Engineer: A phenylalanine, on a helix that also carries an aspartate and two arginines, marks this site on a DUF4351 domain-containing protein from Eubacteriales. The binder is a nanobody, numbered sequentially along its chain, as is the target.

Target: MQSPIYQEWVKEERAEAEEKGRVEGRVETKQEDICKFLARRFGIDSAETQEKVQQLTNLEILDNVLTELFVANSLEEAQHVIKEGLNKYLQ

Starting nanobody: QVQLQESGGGLVQAGGSLRLSCAASGNTDSIYFSGWYRQAPGKERELVAGILDNGVTAYADSVKGRFTISRDNAKNTVYLQMNSLKPEDTAVYYCAVLVADPSGGGGSYEYWGQGTQVTVSS

A model of the two together, with the target as the first chain:
Amino acid sequence: MQSPIYQEWVKEERAEAEEKGRVEGRVETKQEDICKFLARRFGIDSAETQEKVQQLTNLEILDNVLTELFVANSLEEAQHVIKEGLNKYLQ
Amino acid sequence: QVQLQESGGGLVQAGGSLRLSCAASGNTDSIYFSGWYRQAPGKERELVAGILDNGVTAYADSVKGRFTISRDNAKNTVYLQMNSLKPEDTAVYYCAVLVADPSGGGGSYEYWGQGTQVTVSS
Repeated sequence: MQSPIYQEWVKEERAEAEEKGRVEGRVETKQEDICKFLARRFGIDSAETQEKVQQLTNLEILDNVLTELFVANSLEEAQHVIKEGLNKYLQ
Repeated sequence: QVQLQESGGGLVQAGGSLRLSCAASGNTDSIYFSGWYRQAPGKERELVAGILDNGVTAYADSVKGRFTISRDNAKNTVYLQMNSLKPEDTAVYYCAVLVADPSGGGGSYEYWGQGTQVTVSS
């Protein structure tokens, strides 16, 4: 038995799940972009660094991290950018 | 091994537009990042906009919504479209690229253009 009320409720639940998936996909893509840049620019390709970047799940913080990495001039500066991004996330 | 030539700078009234071009020549196949930077008198050089080889872009907060970076791979040229210009945008604009080290030693090579002056009058 599929009432009109039930059918409308199912459409709403599906739309919410699809939007959540879109946001999660954008986060994962930005995390991958950061890790790829770290590896290419600074030679950083460790699981530890990947785990730190994966803790950043806010899109605005991820965009700021990427912008700051574009101007970083050393491995130490790049590591500092990641650490500051984590600090802002926890605040 | 990469040479960069900026063009498109000049004098413009506030509210106007300019389009900067950065033509790359030499060994351009390994460029993975291209960026526009600027330096105003008495200030440090700052990032304006950057673009990765996969098309992802990032912008300084001061130019978001007004400036657009883009790339034409066929011409090996990176553009900066600057709209709604303000006197605060007055600076020398530099193009820069990063090239991956194919030897696998880590790091990358930086190449910079000579800069092009942008002056926005009030």

Analyst: All structures and binding effects here are computed, with no experimental test. That phenylalanine is the target's Phe37, initially contacted by binder Tyr32, Phe33, Leu52 and Leu98. Target Phe70 forms another aromatic contact point, while binder Asp53 and Glu110 pair with target Arg40 and Arg41, respectively. Each mutant is compared with the baseline, the best design so far.

Engineer: What do p.Asp53Gln, p.Ala58Ile and p.Tyr59Met do in CDR2?

Analyst: Predicted affinity is far lower, and no reliable pose emerges. Glutamine lacks the charge that pairs with target Arg40, and isoleucine adds bulk where alanine meets target Thr67 and Phe70. Either could matter; binder Tyr59 only grazes the target.

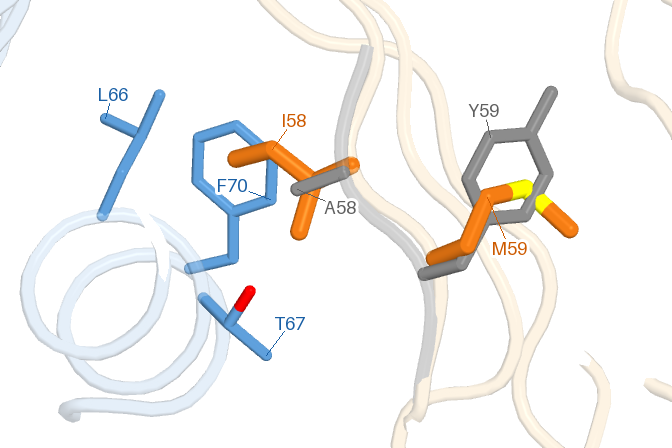
The p.Ala58Ile and p.Tyr59Met substitutions are overlaid on the baseline pose near target Leu66, Thr67 and Phe70, with old side chains gray, new ones orange and target residues blue. Dashes in these pictures mark polar contacts in a single prediction; the text follows the consensus of the predictions, so the two can differ.

Engineer: How about p.Tyr32Gln in CDR1, with p.Val56Tyr and p.Ala58Leu in CDR2?

Analyst: Computed binding goes down sharply. The mutant removes a ring lying against target Phe37 and Arg40 and enlarges two side chains near the target. Its pose is uncertain, so the cause is too.

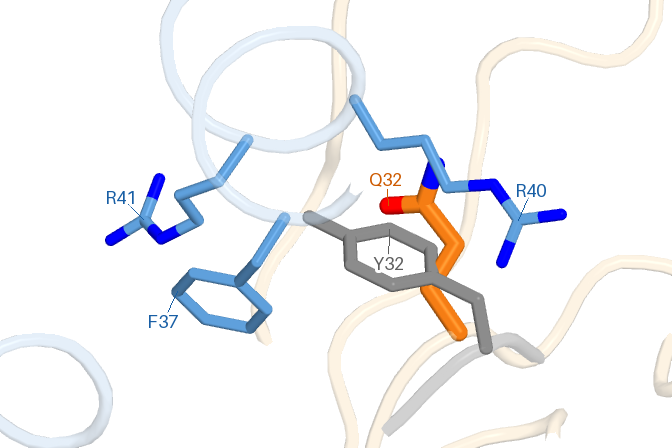
The p.Tyr32Gln substitution is overlaid on the baseline pose by target Phe37, Arg40 and Arg41.

Engineer: And p.Val56Ser alone?

Analyst: It is expected to enhance affinity greatly. Valine only brushes target Asp33 and Leu66, whereas serine hydrogen-bonds to Asp33. A hydroxyl probably suits that carboxylate better than methyl groups do. Nearby, binder Thr57 gains a backbone hydrogen bond to target Lys30, and binder Ala58 trades target Thr67 for Leu66. This becomes the baseline.

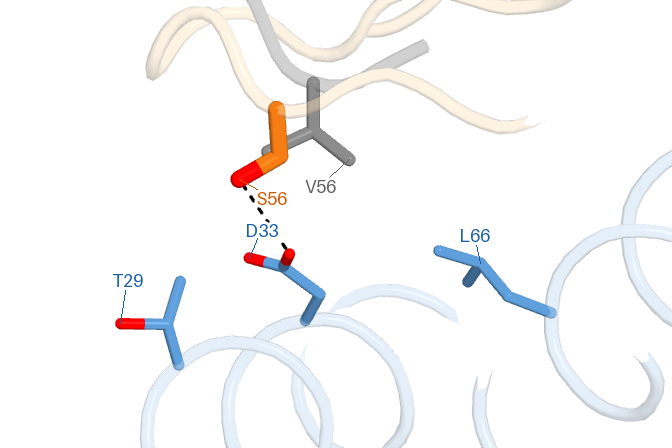
The p.Val56Ser substitution appears with target Thr29, Asp33 and Leu66.

Engineer: What of p.Phe33Val, p.Asn54Tyr and p.Leu98Trp, one in each CDR?

Analyst: Predicted affinity is much lower. Valine still reaches both target phenylalanines, and tyrosine adds contacts with target Glu32 and Lys36, but tryptophan exchanges target Phe37 for Phe70. Poorer packing around Phe37 may outweigh the additions, though no substitution is isolated.

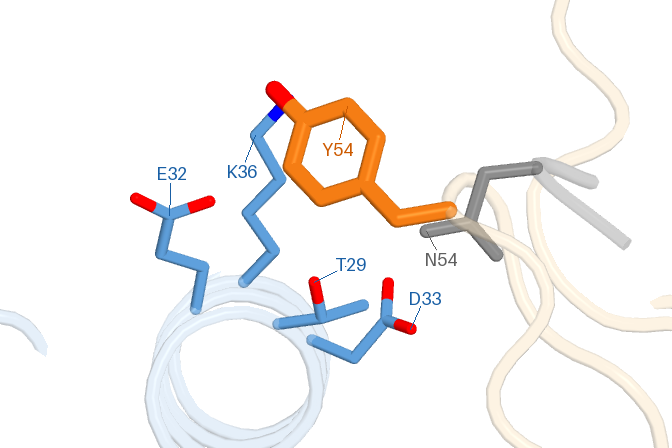
The p.Asn54Tyr substitution is shown with target Thr29, Glu32, Asp33 and Lys36.

Engineer: What happens with p.Phe33Tyr in CDR1?

Analyst: Computed binding goes up, and the tyrosine is carried forward. Both rings rest against target Phe37 and Phe70, preserving the aromatic packing. The hydroxyl has no evident partner, so the contacts leave the gain unexplained.

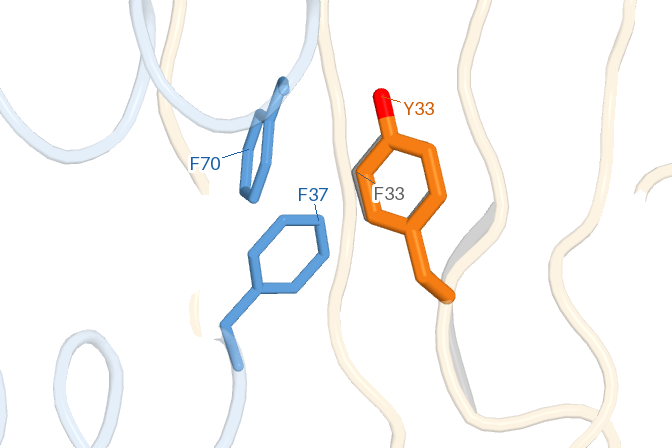
The p.Phe33Tyr substitution sits beside target Phe37 and Phe70.

Engineer: Suppose p.Tyr33Gly joins p.Tyr59Lys, and p.Ser108Leu in CDR3?

Analyst: That is expected to reduce affinity severely, and the pose becomes unreliable. Binder positions 59 and 108 have only marginal contacts beforehand, so stripping the ring from target Phe37 and Phe70 is a plausible but unproven cause.

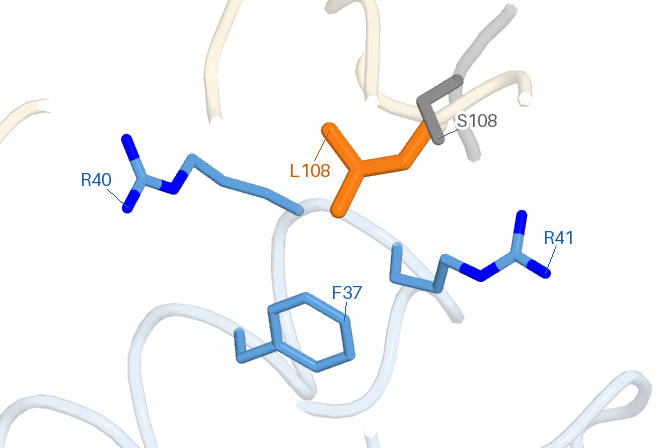
The p.Ser108Leu substitution is overlaid on the baseline pose near target Phe37, Arg40 and Arg41.

Engineer: Does p.Leu98Met in CDR3 change anything?

Analyst: Predicted affinity is about the same. Methionine, similarly sized and nonpolar, keeps leucine's contacts with target Phe37 and Arg41. The baseline retains leucine.

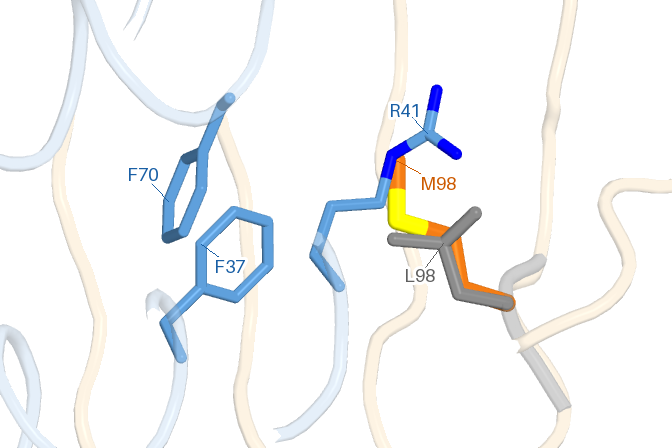
The p.Leu98Met substitution appears with target Phe37, Arg41 and Phe70.

Engineer: What about p.Gly50Ser, p.Asp53Glu and p.Ser56Lys in CDR2?

Analyst: Computed binding goes far down, with no dependable pose. Serine adds a side chain near target Phe70, glutamate lengthens the partner of target Arg40, and lysine replaces the hydroxyl bonded to target Asp33. Although both charges look complementary, reach and fit may matter more.

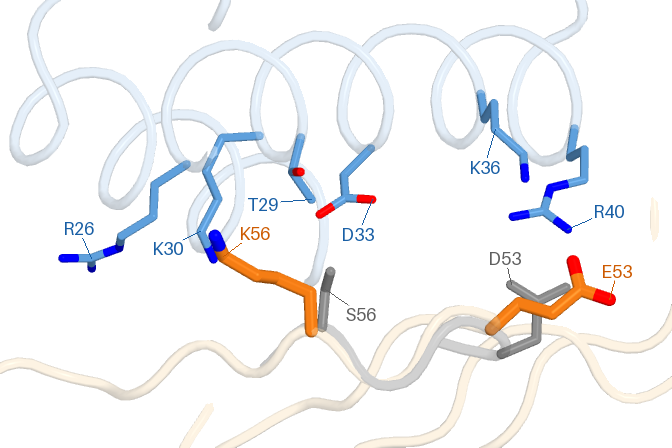
The p.Ser56Lys and p.Asp53Glu substitutions are overlaid on the baseline pose near target Lys30, Asp33, Lys36 and Arg40.

Engineer: How does p.Tyr32Ser fare in CDR1?

Analyst: Predicted affinity is much lower. The baseline tyrosine lies against target Phe37 and Arg40 and hydrogen-bonds to the backbone of target Arg41. Serine keeps only the Arg40 contact, and binder Leu52 also loses Phe37. A new backbone bond from binder Ser108 to Arg40 apparently cannot replace the ring's surface and reach.

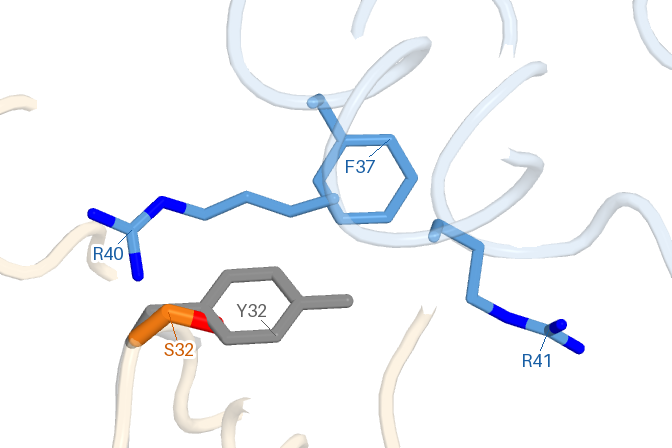
The p.Tyr32Ser substitution is shown with target Phe37, Arg40 and Arg41.

Engineer: And p.Tyr33Leu, p.Asn54Tyr and p.Glu110Asp across the three CDRs?

Analyst: Together they are expected to reduce affinity greatly. Leucine still meets both target phenylalanines, but tyrosine replaces a hydrogen bond to target Asp33 with packing, and the shorter aspartate loses the salt bridge to target Arg41. Binder framework Tyr37 also loses its bond to the backbone of target Phe70. These losses cannot be ranked.

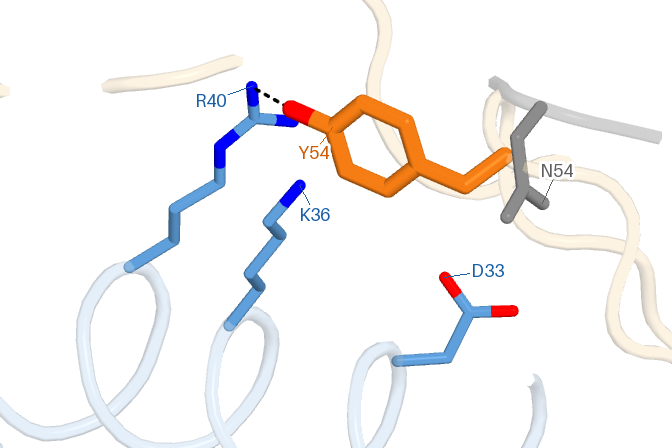
The p.Asn54Tyr substitution appears with target Asp33, Lys36 and Arg40.

Engineer: What comes of p.Tyr33Ala and p.Ala58Phe, plus p.Gly106Ser in CDR3?

Analyst: Computed binding goes down steeply. Alanine no longer reaches target Phe37, and serine makes no stable contact. The new phenylalanine spreads across target Leu66, Thr67 and Phe70, yet binder Tyr32 and Thr57 lose hydrogen bonds. Extra bulk there seemingly fails to offset the losses.

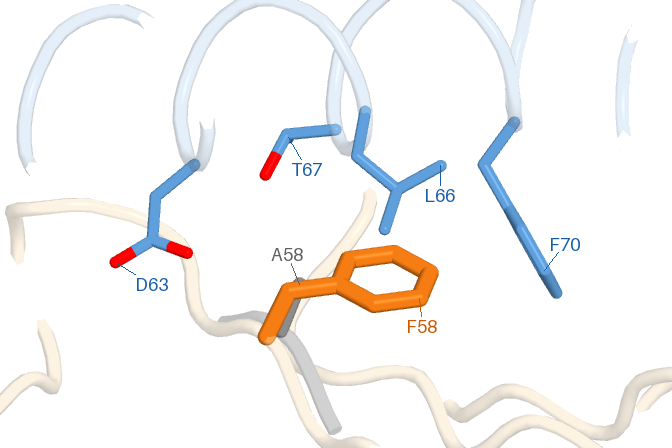
The p.Ala58Phe substitution is shown with target Asp63, Leu66, Thr67 and Phe70.

Engineer: What does p.Ser56Asp do in CDR2?

Analyst: Predicted affinity is essentially unchanged, so serine stays. Aspartate gives up the hydrogen bond to target Asp33 and forms a salt bridge with target Lys30. Its charge also sits close to that of Asp33, so attraction and repulsion may cancel.

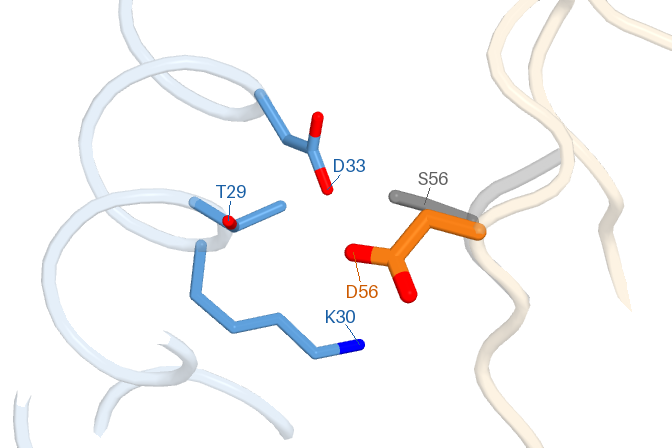
The p.Ser56Asp substitution appears with target Thr29, Lys30 and Asp33.

Engineer: And p.Ser56Tyr?

Analyst: This is expected to reduce affinity substantially. Tyrosine leaves target Asp33, lies against target Lys30 and Leu66, and hydrogen-bonds to target Asp63. Binder Thr57 and Ala58 lose their contacts with Lys30 and Leu66, respectively. Taken with valine, serine and aspartate, this suggests a position suited to small polar side chains.

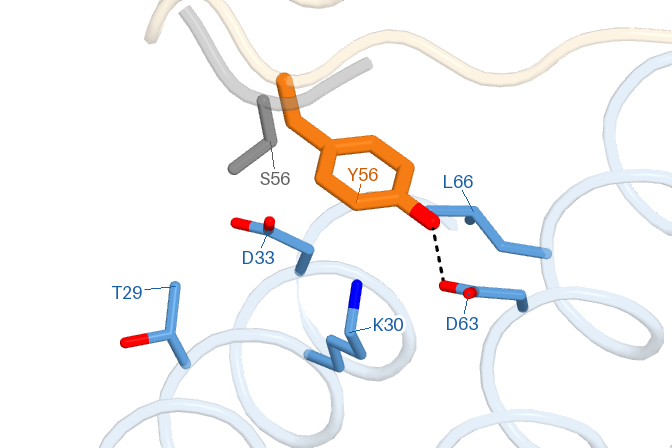
The p.Ser56Tyr substitution is shown with target Lys30, Asp33, Asp63 and Leu66.

Engineer: How do p.Tyr33Phe, p.Asn54Ile and p.Glu110Asp behave together?

Analyst: Predicted affinity is far lower. Phenylalanine keeps the aromatic contacts but undoes an earlier gain. Isoleucine puts hydrocarbon against target Asp33 in place of a hydrogen bond, and aspartate scarcely reaches target Arg41. All three could contribute, despite a new bond from binder Ser108 to Arg41.

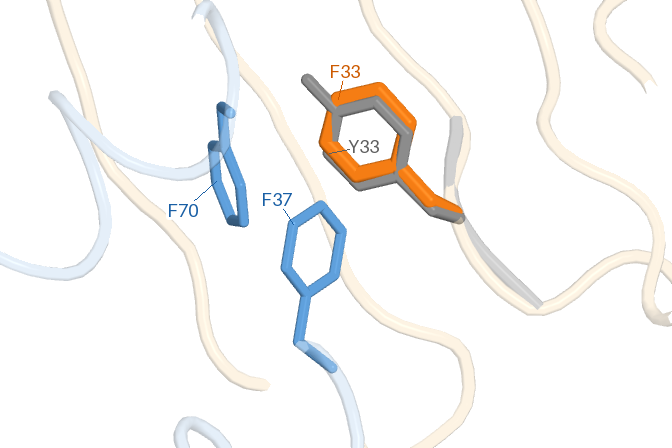
The p.Tyr33Phe substitution sits beside target Phe37 and Phe70.

Engineer: What about p.Tyr32Glu, p.Asp53Trp and p.Leu98Tyr?

Analyst: Computed binding goes down heavily, and the pose cannot be trusted. The mutant alters two partners of target Phe37 and removes the acid paired with target Arg40, so several explanations fit.

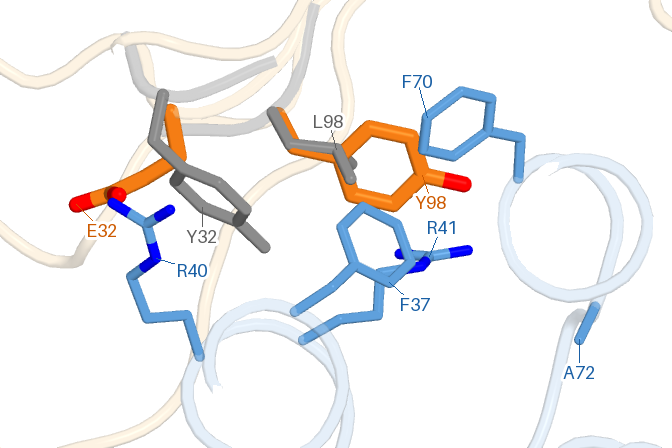
The p.Tyr32Glu and p.Leu98Tyr substitutions are overlaid on the baseline pose near target Phe37, Arg40, Arg41 and Phe70.

Engineer: And p.Tyr32Asp, p.Leu52Met and p.Gly106Tyr, one per CDR?

Analyst: Predicted affinity is much lower. Aspartate forms a salt bridge with target Arg40, and the new tyrosine hydrogen-bonds to target Asp45. However, binder positions 32 and 52 both lose target Phe37, suggesting that polar gains compensate poorly for uncovering that ring.

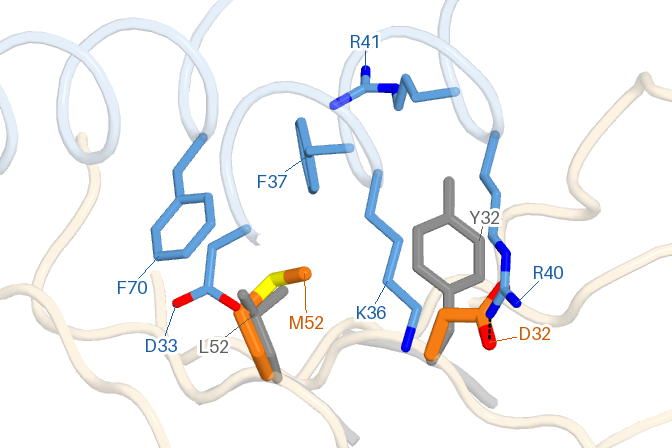
The p.Leu52Met and p.Tyr32Asp substitutions appear with target Asp33, Phe37, Arg40 and Phe70.

Engineer: What does p.Ser30Gly do in CDR1?

Analyst: Computed binding holds about level. Neither residue has a lasting contact with the target, and the baseline stays.

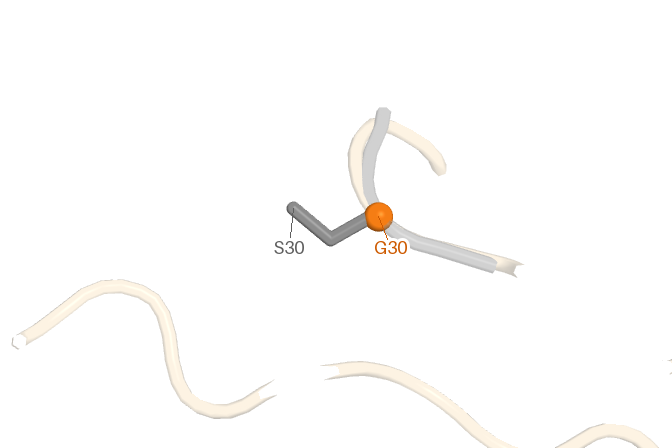
The p.Ser30Gly substitution has no target residue close enough to draw.

Engineer: What if p.Ser30Gly comes with p.Asn54Gly and p.Thr57Ala in CDR2?

Analyst: The combination is expected to enhance affinity and becomes the baseline. Binder positions 54 and 57 give up hydrogen bonds to target Asp33 and Lys30, respectively. Meanwhile, binder Ser56 adds packing and a backbone hydrogen bond to Asp33, and framework Leu47 regains target Val71. Smaller residues may let CDR2 settle better, although those Ser56 contacts also appear in some poorer mutants. Since p.Ser30Gly alone is neutral, the CDR2 pair probably matters, but neither is isolated.

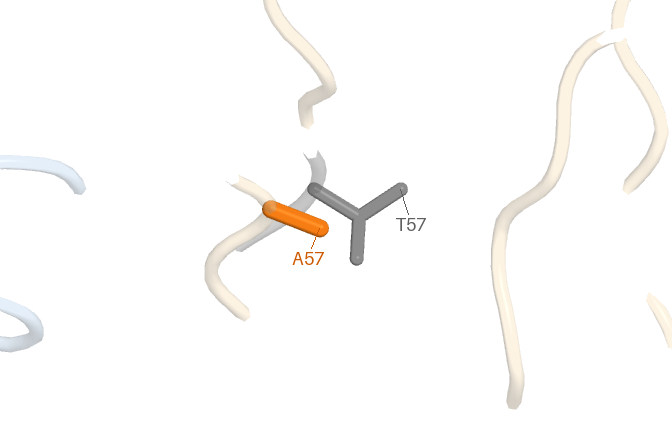
The p.Thr57Ala substitution has no target residue close enough to draw.

Engineer: How about p.Gly107Leu in CDR3?

Analyst: Predicted affinity barely moves, so glycine stays. Glycine skims target Arg40 and Arg41, and leucine only skims Arg40, apparently adding little useful surface.

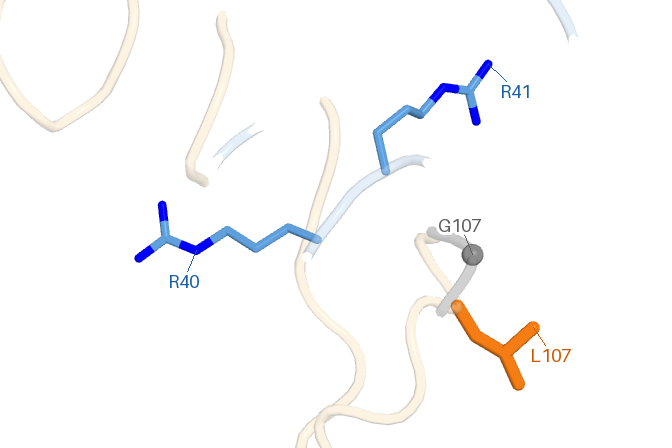
The p.Gly107Leu substitution is shown with target Arg40 and Arg41.

Engineer: Which design comes out best overall?

Analyst: The one carrying p.Ser30Gly, p.Phe33Tyr, p.Asn54Gly, p.Val56Ser and p.Thr57Ala. Its predicted affinity is far higher than the start's, and its interface is modeled with confidence.

Final nanobody: QVQLQESGGGLVQAGGSLRLSCAASGNTDGIYYSGWYRQAPGKERELVAGILDGGSAAYADSVKGRFTISRDNAKNTVYLQMNSLKPEDTAVYYCAVLVADPSGGGGSYEYWGQGTQVTVSS

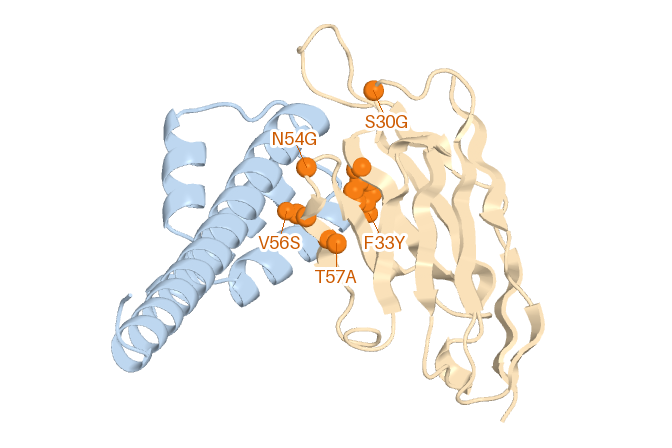
The final complex shows the target in pale blue, the binder in pale orange and side chains that differ from the start as orange spheres.

Engineer: So what does this target want from a binder?

Analyst: The predictions favor covering target Phe37 and Phe70 with aromatic and nonpolar side chains: tyrosines at binder 32 and 33, leucine at 52, and leucine or methionine at 98. Framework Tyr37 and Leu47 support the Phe70 side, with binder Ala58 against target Leu66.

Around that core, they favor a small polar residue at binder 56 facing target Asp33, with small neighbors at 54 and 57. Binder Asp53 retains its salt bridge to target Arg40, although no mutant tests it alone. The same caveat applies to binder Glu110, whose salt bridge is absent from the final interface.

They disfavor shrinking binder Tyr32 or placing a large ring at 56. Less certainly, because the substitutions come in groups, they disfavor losing the ring at binder 33, enlarging 54 or 58, and trading coverage of target Phe37 for polar contacts at the rim.